Mutating a minibinder against a Streptomyces helix-turn-helix regulator

The target is a helix-turn-helix transcriptional regulator from Streptomyces.

Target sequence: MPSEVTSRVKQQRLRRGMTQQDLADKCAQAGVSVDESQISRIERGIFMPRPRLRAVLAELLELDIDDFEQIRQPDIEMSGSAA

Starting binder: HMKISVEEGLSLEGEIAPEEEPGRYYVQFSLIYRRNGQRKILRESFYGVPKRKARRLFEIAAREFREKAKGLSEEELKRFMEELYRELERELAQ

This is the structural model for those sequences.
């Protein structure tokens, strides 16, 4: 269940009729750079987005931003400086 | 984006994305391996990385992975990633 947040990104994108490029474009309109290939890797669980991108994705797709947390959390070790 | 495979079911992927501050990049390395038929991932992320340093991090990670990762047990892969993290942090501090 915890590893499924990336599946929820894909599910919610598809539910809204968006392509991966459409989602990347929406993120860019919100001021956060990401490309179609990175969206694909996020959906496959390979690329874990940075905190700013998590916030944009959660807003656009109505996800719980806390679902992006990982057990080891190497990208969270710098949480006090999150951009 | 970088992807390197050294044996079946063991790869390292590197990602770079511009941050909102010009000249600063988000860099992430994902070690992807299998255990008991399941995919496992160990990740390390670096924030605010200057472009020249980002290139250097990718070079170090690729070299270390190609040289050291093949044939490692799960515990050894965890140690590999911890040692890689420390080396990359030292590079950023230079």
């Amino acid at each position: 269940m915890p590893s499924e947040v990336t599946s929820r990104v894909k599910q919610q994108r598809l539910r809204r009729g968006m392509t991966q490029q459409d989602l990347a474009d929406k993120c860019a309109q919100a001021g956060v750079s990401v490309d179609e290939s990175q969206i694909s890797r996020i959906e496959r669980g390979i690329f874990m987005p940075r905190p700013r991108l998590r916030a944009v994705l959660a807003e656009l797709l109505e996800l719980d931003i806390d679902d992006f947390e990982q057990i080891r959390q190497p990208d969270i070790e710098m949480s006090g400086s999150a951009a | 984006h970088m992807k390197i495979s050294v044996e079946e079911g063991l790869s390292l992927e590197g990602e770079i994305a511009p941050e909102e501050e010009p000249g600063r990049y988000y860099v992430q390395f994902s070690l992807i391996y299998r255990r008991n038929g399941q995919r496992k991932i160990l990740r390390e992320s670096f924030y605010g990385v200057p472009k020249r340093k980002a290139r250097r991090l990718f070079e170090i990670a690729a070299r270390e992975f190609r040289e050291k990762a093949k044939g490692l047990s799960e515990e050894e892969l965890k140690r590999f990633m911890e040692e890689l993290y420390r080396e990359l942090e030292r590079e950023l501090a230079q």

All structures and binding effects described here are computed, not measured.

Mutant 1. E15Y, A17D and E44V are a large predicted loss for binding against the starting binder, our first reference. On the binder's second strand, Y15 gives up the glutamate's hydrogen bond to target Q38 and salt bridge to R41, keeping only packing. On the fourth, V44 cannot pair with target R72. D17 gains bonds to target Q38 and R50, apparently too little compensation as the binder shifts.

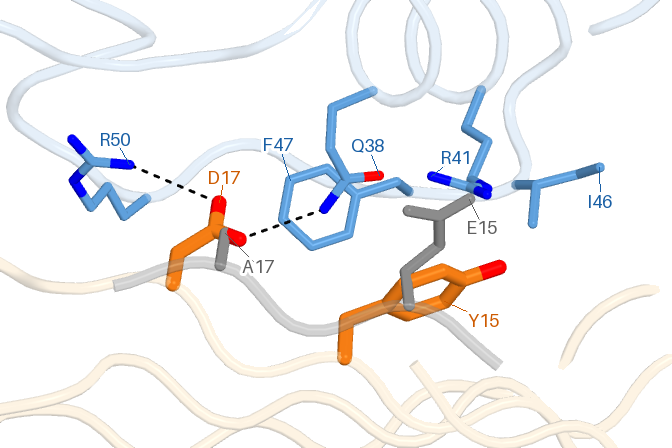
E15Y and A17D near target Q38, R41 and R50, with old side chains gray, new ones orange and target residues blue. Throughout, dashed lines are the polar contacts of just the one model drawn; the text counts only contacts that most of the models share.

Mutant 2. E20D, Y26W and M81S versus the reference: weaker predicted binding. The shorter loop residue D20 moves its salt bridge from target R50 to R52. On the third strand, Y26 lies against target F47, P49 and R50 and hydrogen-bonds to the M48 backbone; W26 retains only R50, perhaps because it lacks the hydroxyl. Binder position 81 has no lasting contact either way.

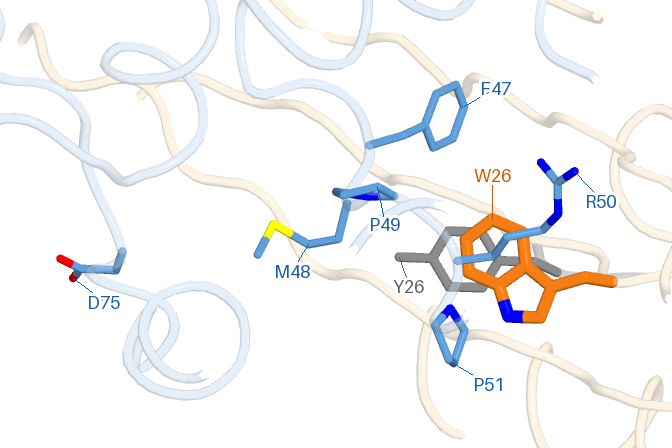
Y26W beside target F47, M48, P49 and R50.

Mutant 3. Basically, I16R, E20D and R43A push predicted binding sharply downward. No reliable pose emerges, so only the old contacts offer clues. Binder I16 bonds to target Q38 through its backbone, which arginine could also do. R43, on the fourth strand, bonds to the backbone of target G45 and I46, a job alanine's methyl group cannot take over.

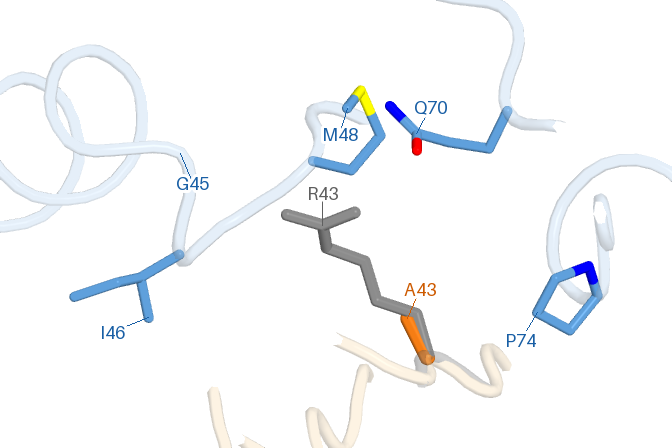
R43A overlaid on the earlier pose, near target G45, I46 and M48.

Mutant 4. Predicted outcome of E19W, Y26V and R43Y: they greatly destabilize the complex, leaving its arrangement uncertain. Binder loop residue E19 only grazes target R50. The likelier costs are at Y26 and R43, since both hydrogen-bond to the target backbone, and neither valine at 26 nor tyrosine at 43 offers the same geometry.

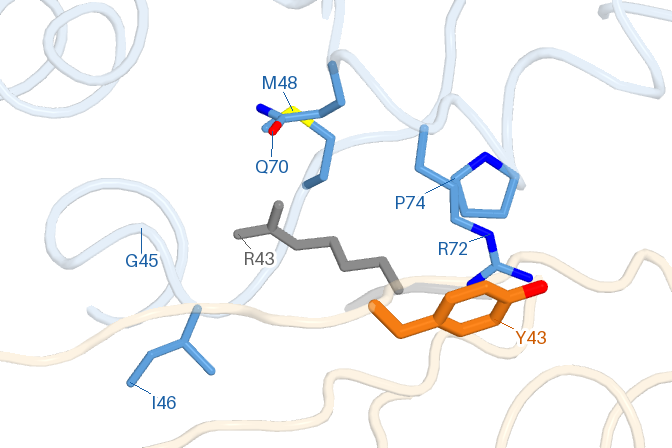
R43Y overlaid on the earlier pose, near target G45, I46 and M48.

Mutant 5. E20V, Y26D and E44Y on the binder: predicted binding far below the reference. The binder docks differently. V20 meets target V34 and D35, Y44 meets Q73, and D26 keeps only F47. Losing the salt bridges to target R50 and R72 along with the ring at 26 plausibly undoes the original placement.

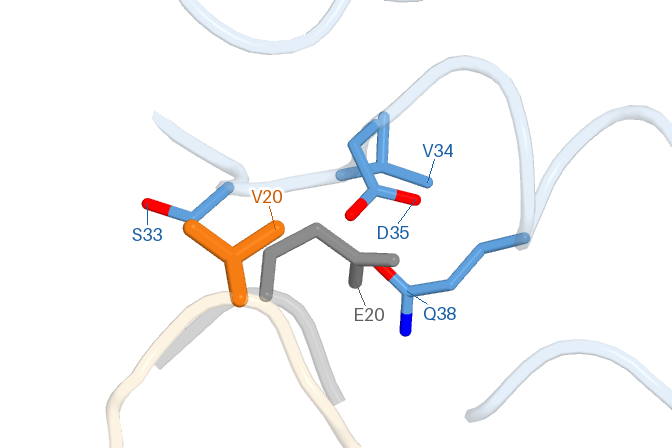
E20V near target V34 and D35, with the old binder overlaid on the new pose.

Mutant 6. For I16Y, Y26E and I32L, computed binding is much weaker than that of the reference. The complex cannot be modelled with confidence. Glutamate at binder position 26 is a poor stand-in for a ring against target F47 and P49, while L32 reshapes a third-strand contact with target I46. Their shares of the loss are unknown.

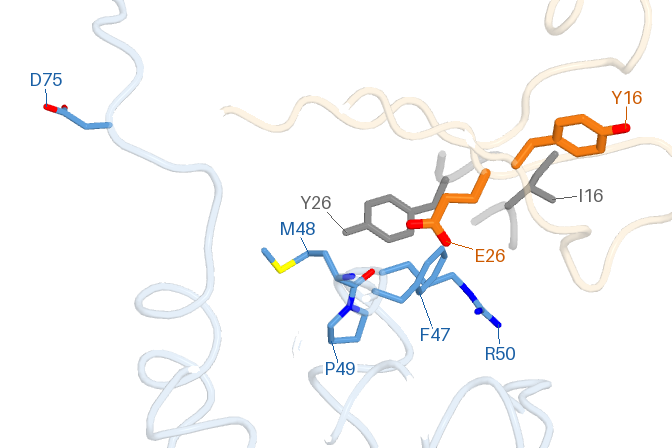
Y26E and I16Y, shown with target F47, M48, P49 and R50.

Mutant 7. S30A, E89L and L92V are a predicted gain for binding, and this mutant becomes the reference. On the third strand, S30 hydrogen-bonds to the backbone of target I46; A30 instead nestles against I46 and F47, a greasy patch that probably suits a methyl group. In the binder's second helix, L89 and V92 now brush target Q73. The pose shifts and hydrogen bonds to target Q38 disappear, so no single mutation can claim the gain.

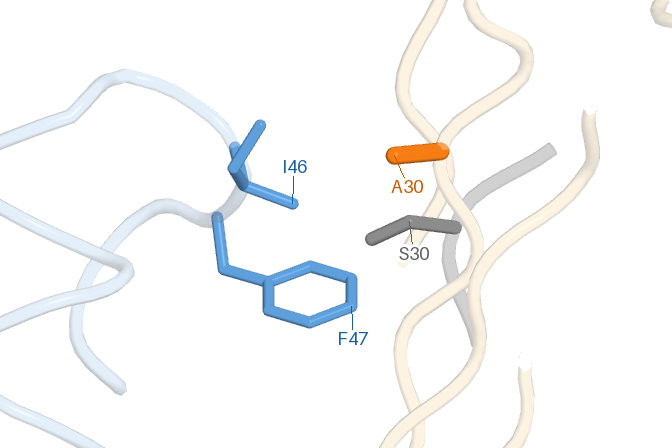
S30A beside target I46 and F47.

Mutant 8. P18K, E20K and Y47W versus the reference: stronger predicted binding, so all three are carried forward into a new reference. In a binder loop, W47 trades the tyrosine's hydrogen bonds to target Q73 and D75 for packing on P74 and M78, while keeping I71. These nonpolar partners may favor the larger ring. K18 makes a backbone hydrogen bond to target R50, and binder I16 regains its bond to Q38. K20 loses the R50 salt bridge and sits near the like-charged target R52, so its contacts do not explain the gain.

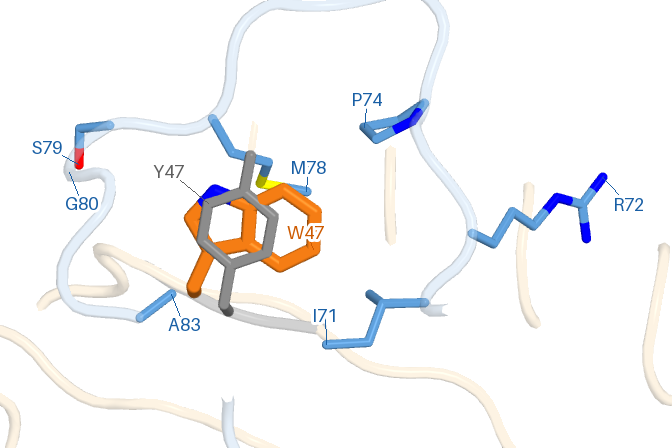
Y47W among target I71, P74 and M78.

Mutant 9. In short, A30Q, I32L and F46I drive predicted binding steeply down, with no dependable pose. All three replace nonpolar strand contacts: binder A30 and I32 on target I46, and binder F46 on target M78. Glutamine may be too large and polar for the spot alanine fills.

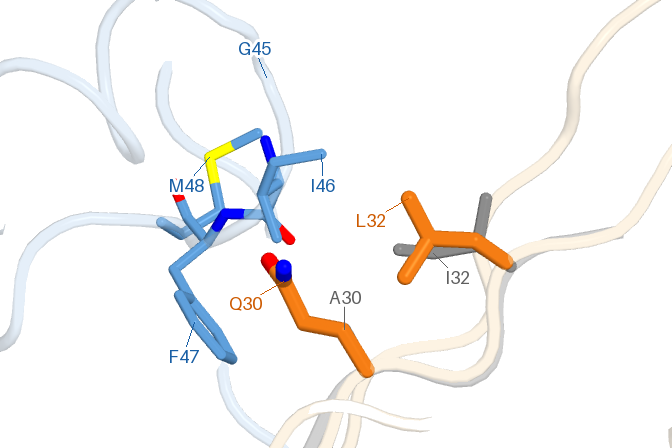
A30Q and I32L overlaid on the earlier pose, near target I46 and F47.

Mutant 10. Expected outcome of E13F, K20Q and R39L: a severely destabilized complex, whose geometry is unresolved. Binder E13 rests on target I46 and F47, where phenylalanine might seem welcome, and K20 lies against target R52. Leucine cannot reproduce the hydrogen bond from binder R39 to the target R44 backbone, one possible cause.

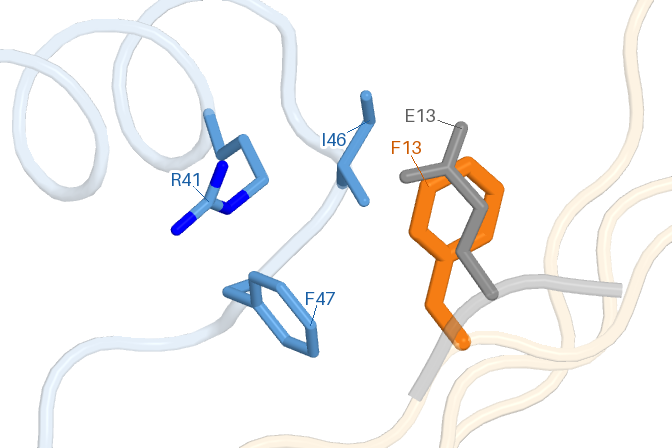
E13F with target R41, I46 and F47.

Mutant 11. E15Q, F46L and L89E on the binder: predicted binding well below the reference, and no trustworthy pose. Q15 lacks the charge that pairs with target R41, and L46 removes the ring from target M78. In the reference, L89 sits against target P74 and I76, nonpolar neighbors that probably disfavor a return to glutamate.

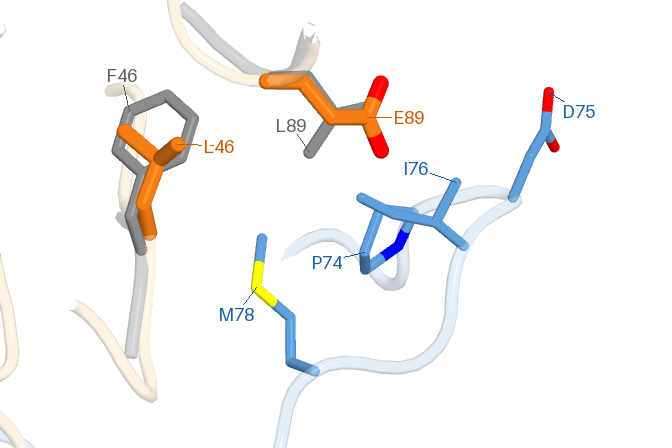
L89E and F46L overlaid on the earlier pose, near target P74, I76 and M78.

Mutant 12. With A17Q, G48H and Y85W, modelled binding is weaker than that of the reference. Q17 adds a hydrogen bond to target R50, and helical W85 leans on target R72 as tyrosine does. However, H48 loses the loop glycine's backbone bond to target S79, and those from binder I16 and K18 also go. The new bond apparently cannot offset these losses.

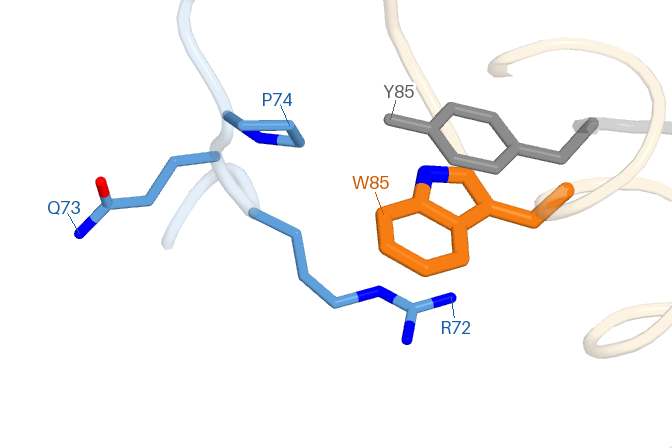
Y85W beside target R72, Q73 and P74.

Mutant 13. K20E, R24N and A30S are a predicted loss for binding. Two are reversions: E20 recovers its salt bridge to target R50, and S30 its bond to the I46 backbone. Loop position 24 still only skims target S79. Meanwhile binder E15 and I16 lose contacts with target Q38, suggesting that attractive local bonds need not improve the overall fit.

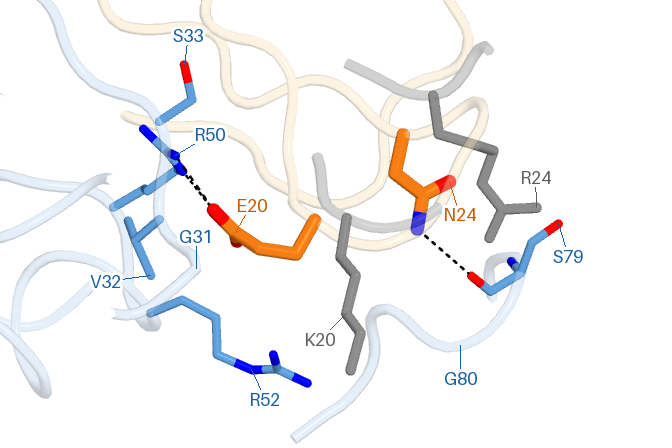
K20E and R24N with target V32, R50, R52 and S79.

Mutant 14. H1E, R24K and I41L versus the reference: far weaker predicted binding. E1 scarcely reaches target R41, which histidine lies against. K24 has no stable partner, and L41 gains packing on target I46. The binder shifts and its E15 loses the salt bridge to target R41, which may matter more than these modest local changes.

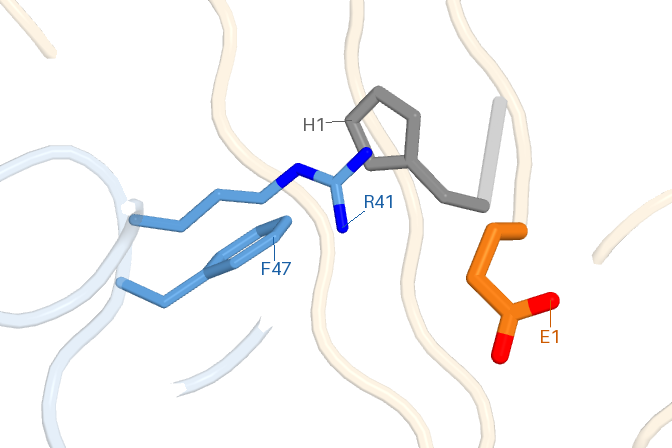
H1E near target R41 and F47.

Mutant 15. Basically, H1D, R24Q and Q28M push computed binding strongly downward. D1 gains a salt bridge to target R41, and Q24 grazes target S81. On the third strand, M28 still touches target F47 but loses glutamine's hydrogen bond to the M48 backbone. That may be costly, though binder K18 and F46 also lose contacts.

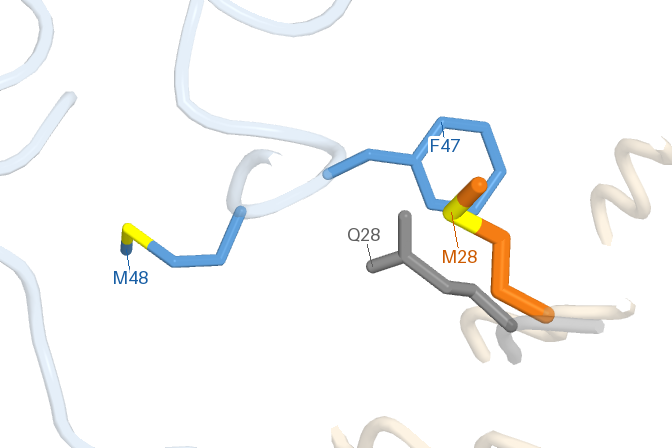
Q28M beside target F47 and M48.

Mutant 16. Predicted outcome of R24E, R39E and W47Y: a much less stable complex. E24 and E39 make no lasting contact, so the bond to the target R44 backbone is gone. Y47 hydrogen-bonds to target Q73 but leaves P74 and M78, and binder E44 parts from target R72. Tyrosine is also present in the earlier references, so the reversion alone may not explain so large a drop.

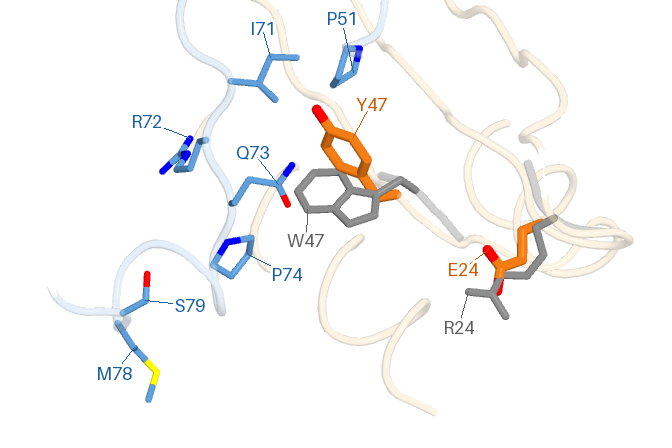
W47Y and R24E with target P51, I71, Q73, P74 and M78.

Mutant 17. E13D, E15W and W47D on the binder: predicted binding far under the reference, with no credible pose. D13 offers less chain to lay on target I46 and F47, W15 cannot form the salt bridge to target R41, and D47 replaces a broad ring with a small charge. Any of these could contribute.

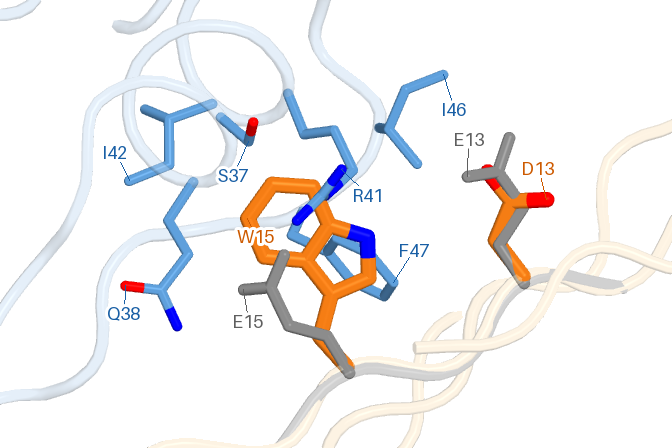
E15W and E13D overlaid on the earlier pose, near target Q38, R41, I46 and F47.

Mutant 18. For E15D, R24V and W47D, expected binding is much weaker than that of the reference. D15 preserves the salt bridge to target R41, but neither V24 nor D47 stays in contact. The binder shifts, losing salt bridges to target E69 and R72. Stripping the ring from target I71, P74 and M78 is a likely cause.

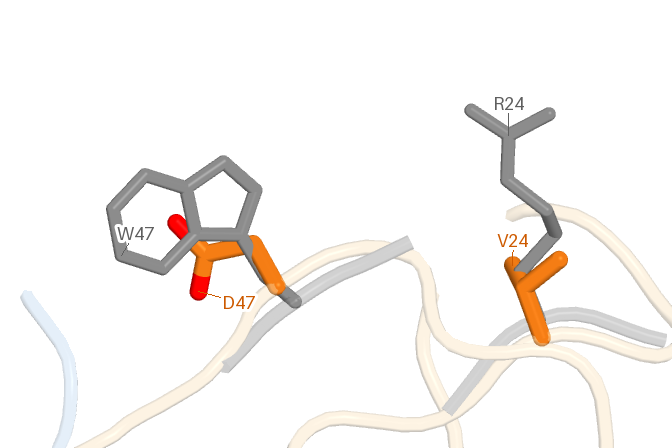
W47D and R24V, with the old binder overlaid on the new pose and no target residue close enough to draw.

Mutant 19. W47I, G48Q and E82Y are a large predicted loss for binding, and the pose is undetermined. I47 is nonpolar but smaller than tryptophan, Q48 may distort the loop that bonds to target S79, and helical Y82 cannot keep the glutamate's salt bridge to target R72.

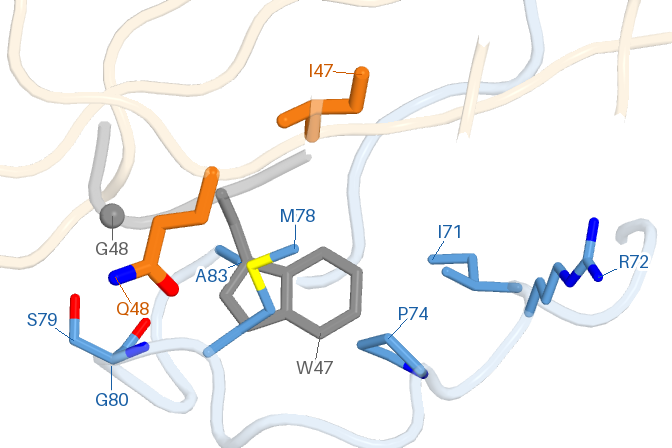
W47I and G48Q overlaid on the earlier pose, near target I71, P74, M78 and S79.

The best design overall is mutant 8, which carries P18K, E20K, S30A, Y47W, E89L and L92V. It is predicted to bind better than the starting binder, with a confidently modelled interface.

Final binder: HMKISVEEGLSLEGEIAKEKEPGRYYVQFALIYRRNGQRKILRESFWGVPKRKARRLFEIAAREFREKAKGLSEEELKRFMEELYRELLREVAQ

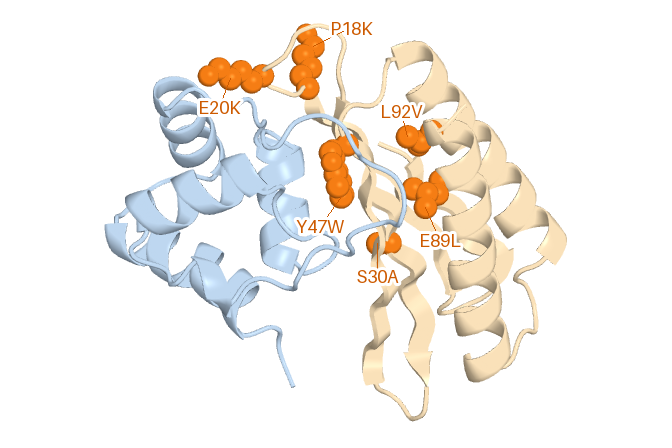
The whole final complex, with the target pale blue, the binder pale orange and side chains that differ from the start as orange spheres.

What this target wants is inferred from mutations made in threes, so each preference is tentative. The predictions favor nonpolar cover on two patches: small A30 and I32 against target I46 and F47, and F46, W47, L89 and V92 against the stretch holding target I71, P74, I76 and M78. They also favor binder side chains that hydrogen-bond to the target backbone, namely Q28, R39 and R43, and keeping Y26 beside target R50 and P51. Acidic E15 pairs with target R41, and E44 and E82 with target R72, while the binder backbone at I16, K18 and G48 holds target Q38, R50 and S79.

The predictions discourage a long polar side chain at binder position 30, a small or acidic one at 47, replacing Y26 or G48, and removing the charges at 15, 39, 43 and 44. They give little support to chasing an extra salt bridge, since mutants that gain one at binder position 1, 17 or 20 still fare worse as other contacts slip.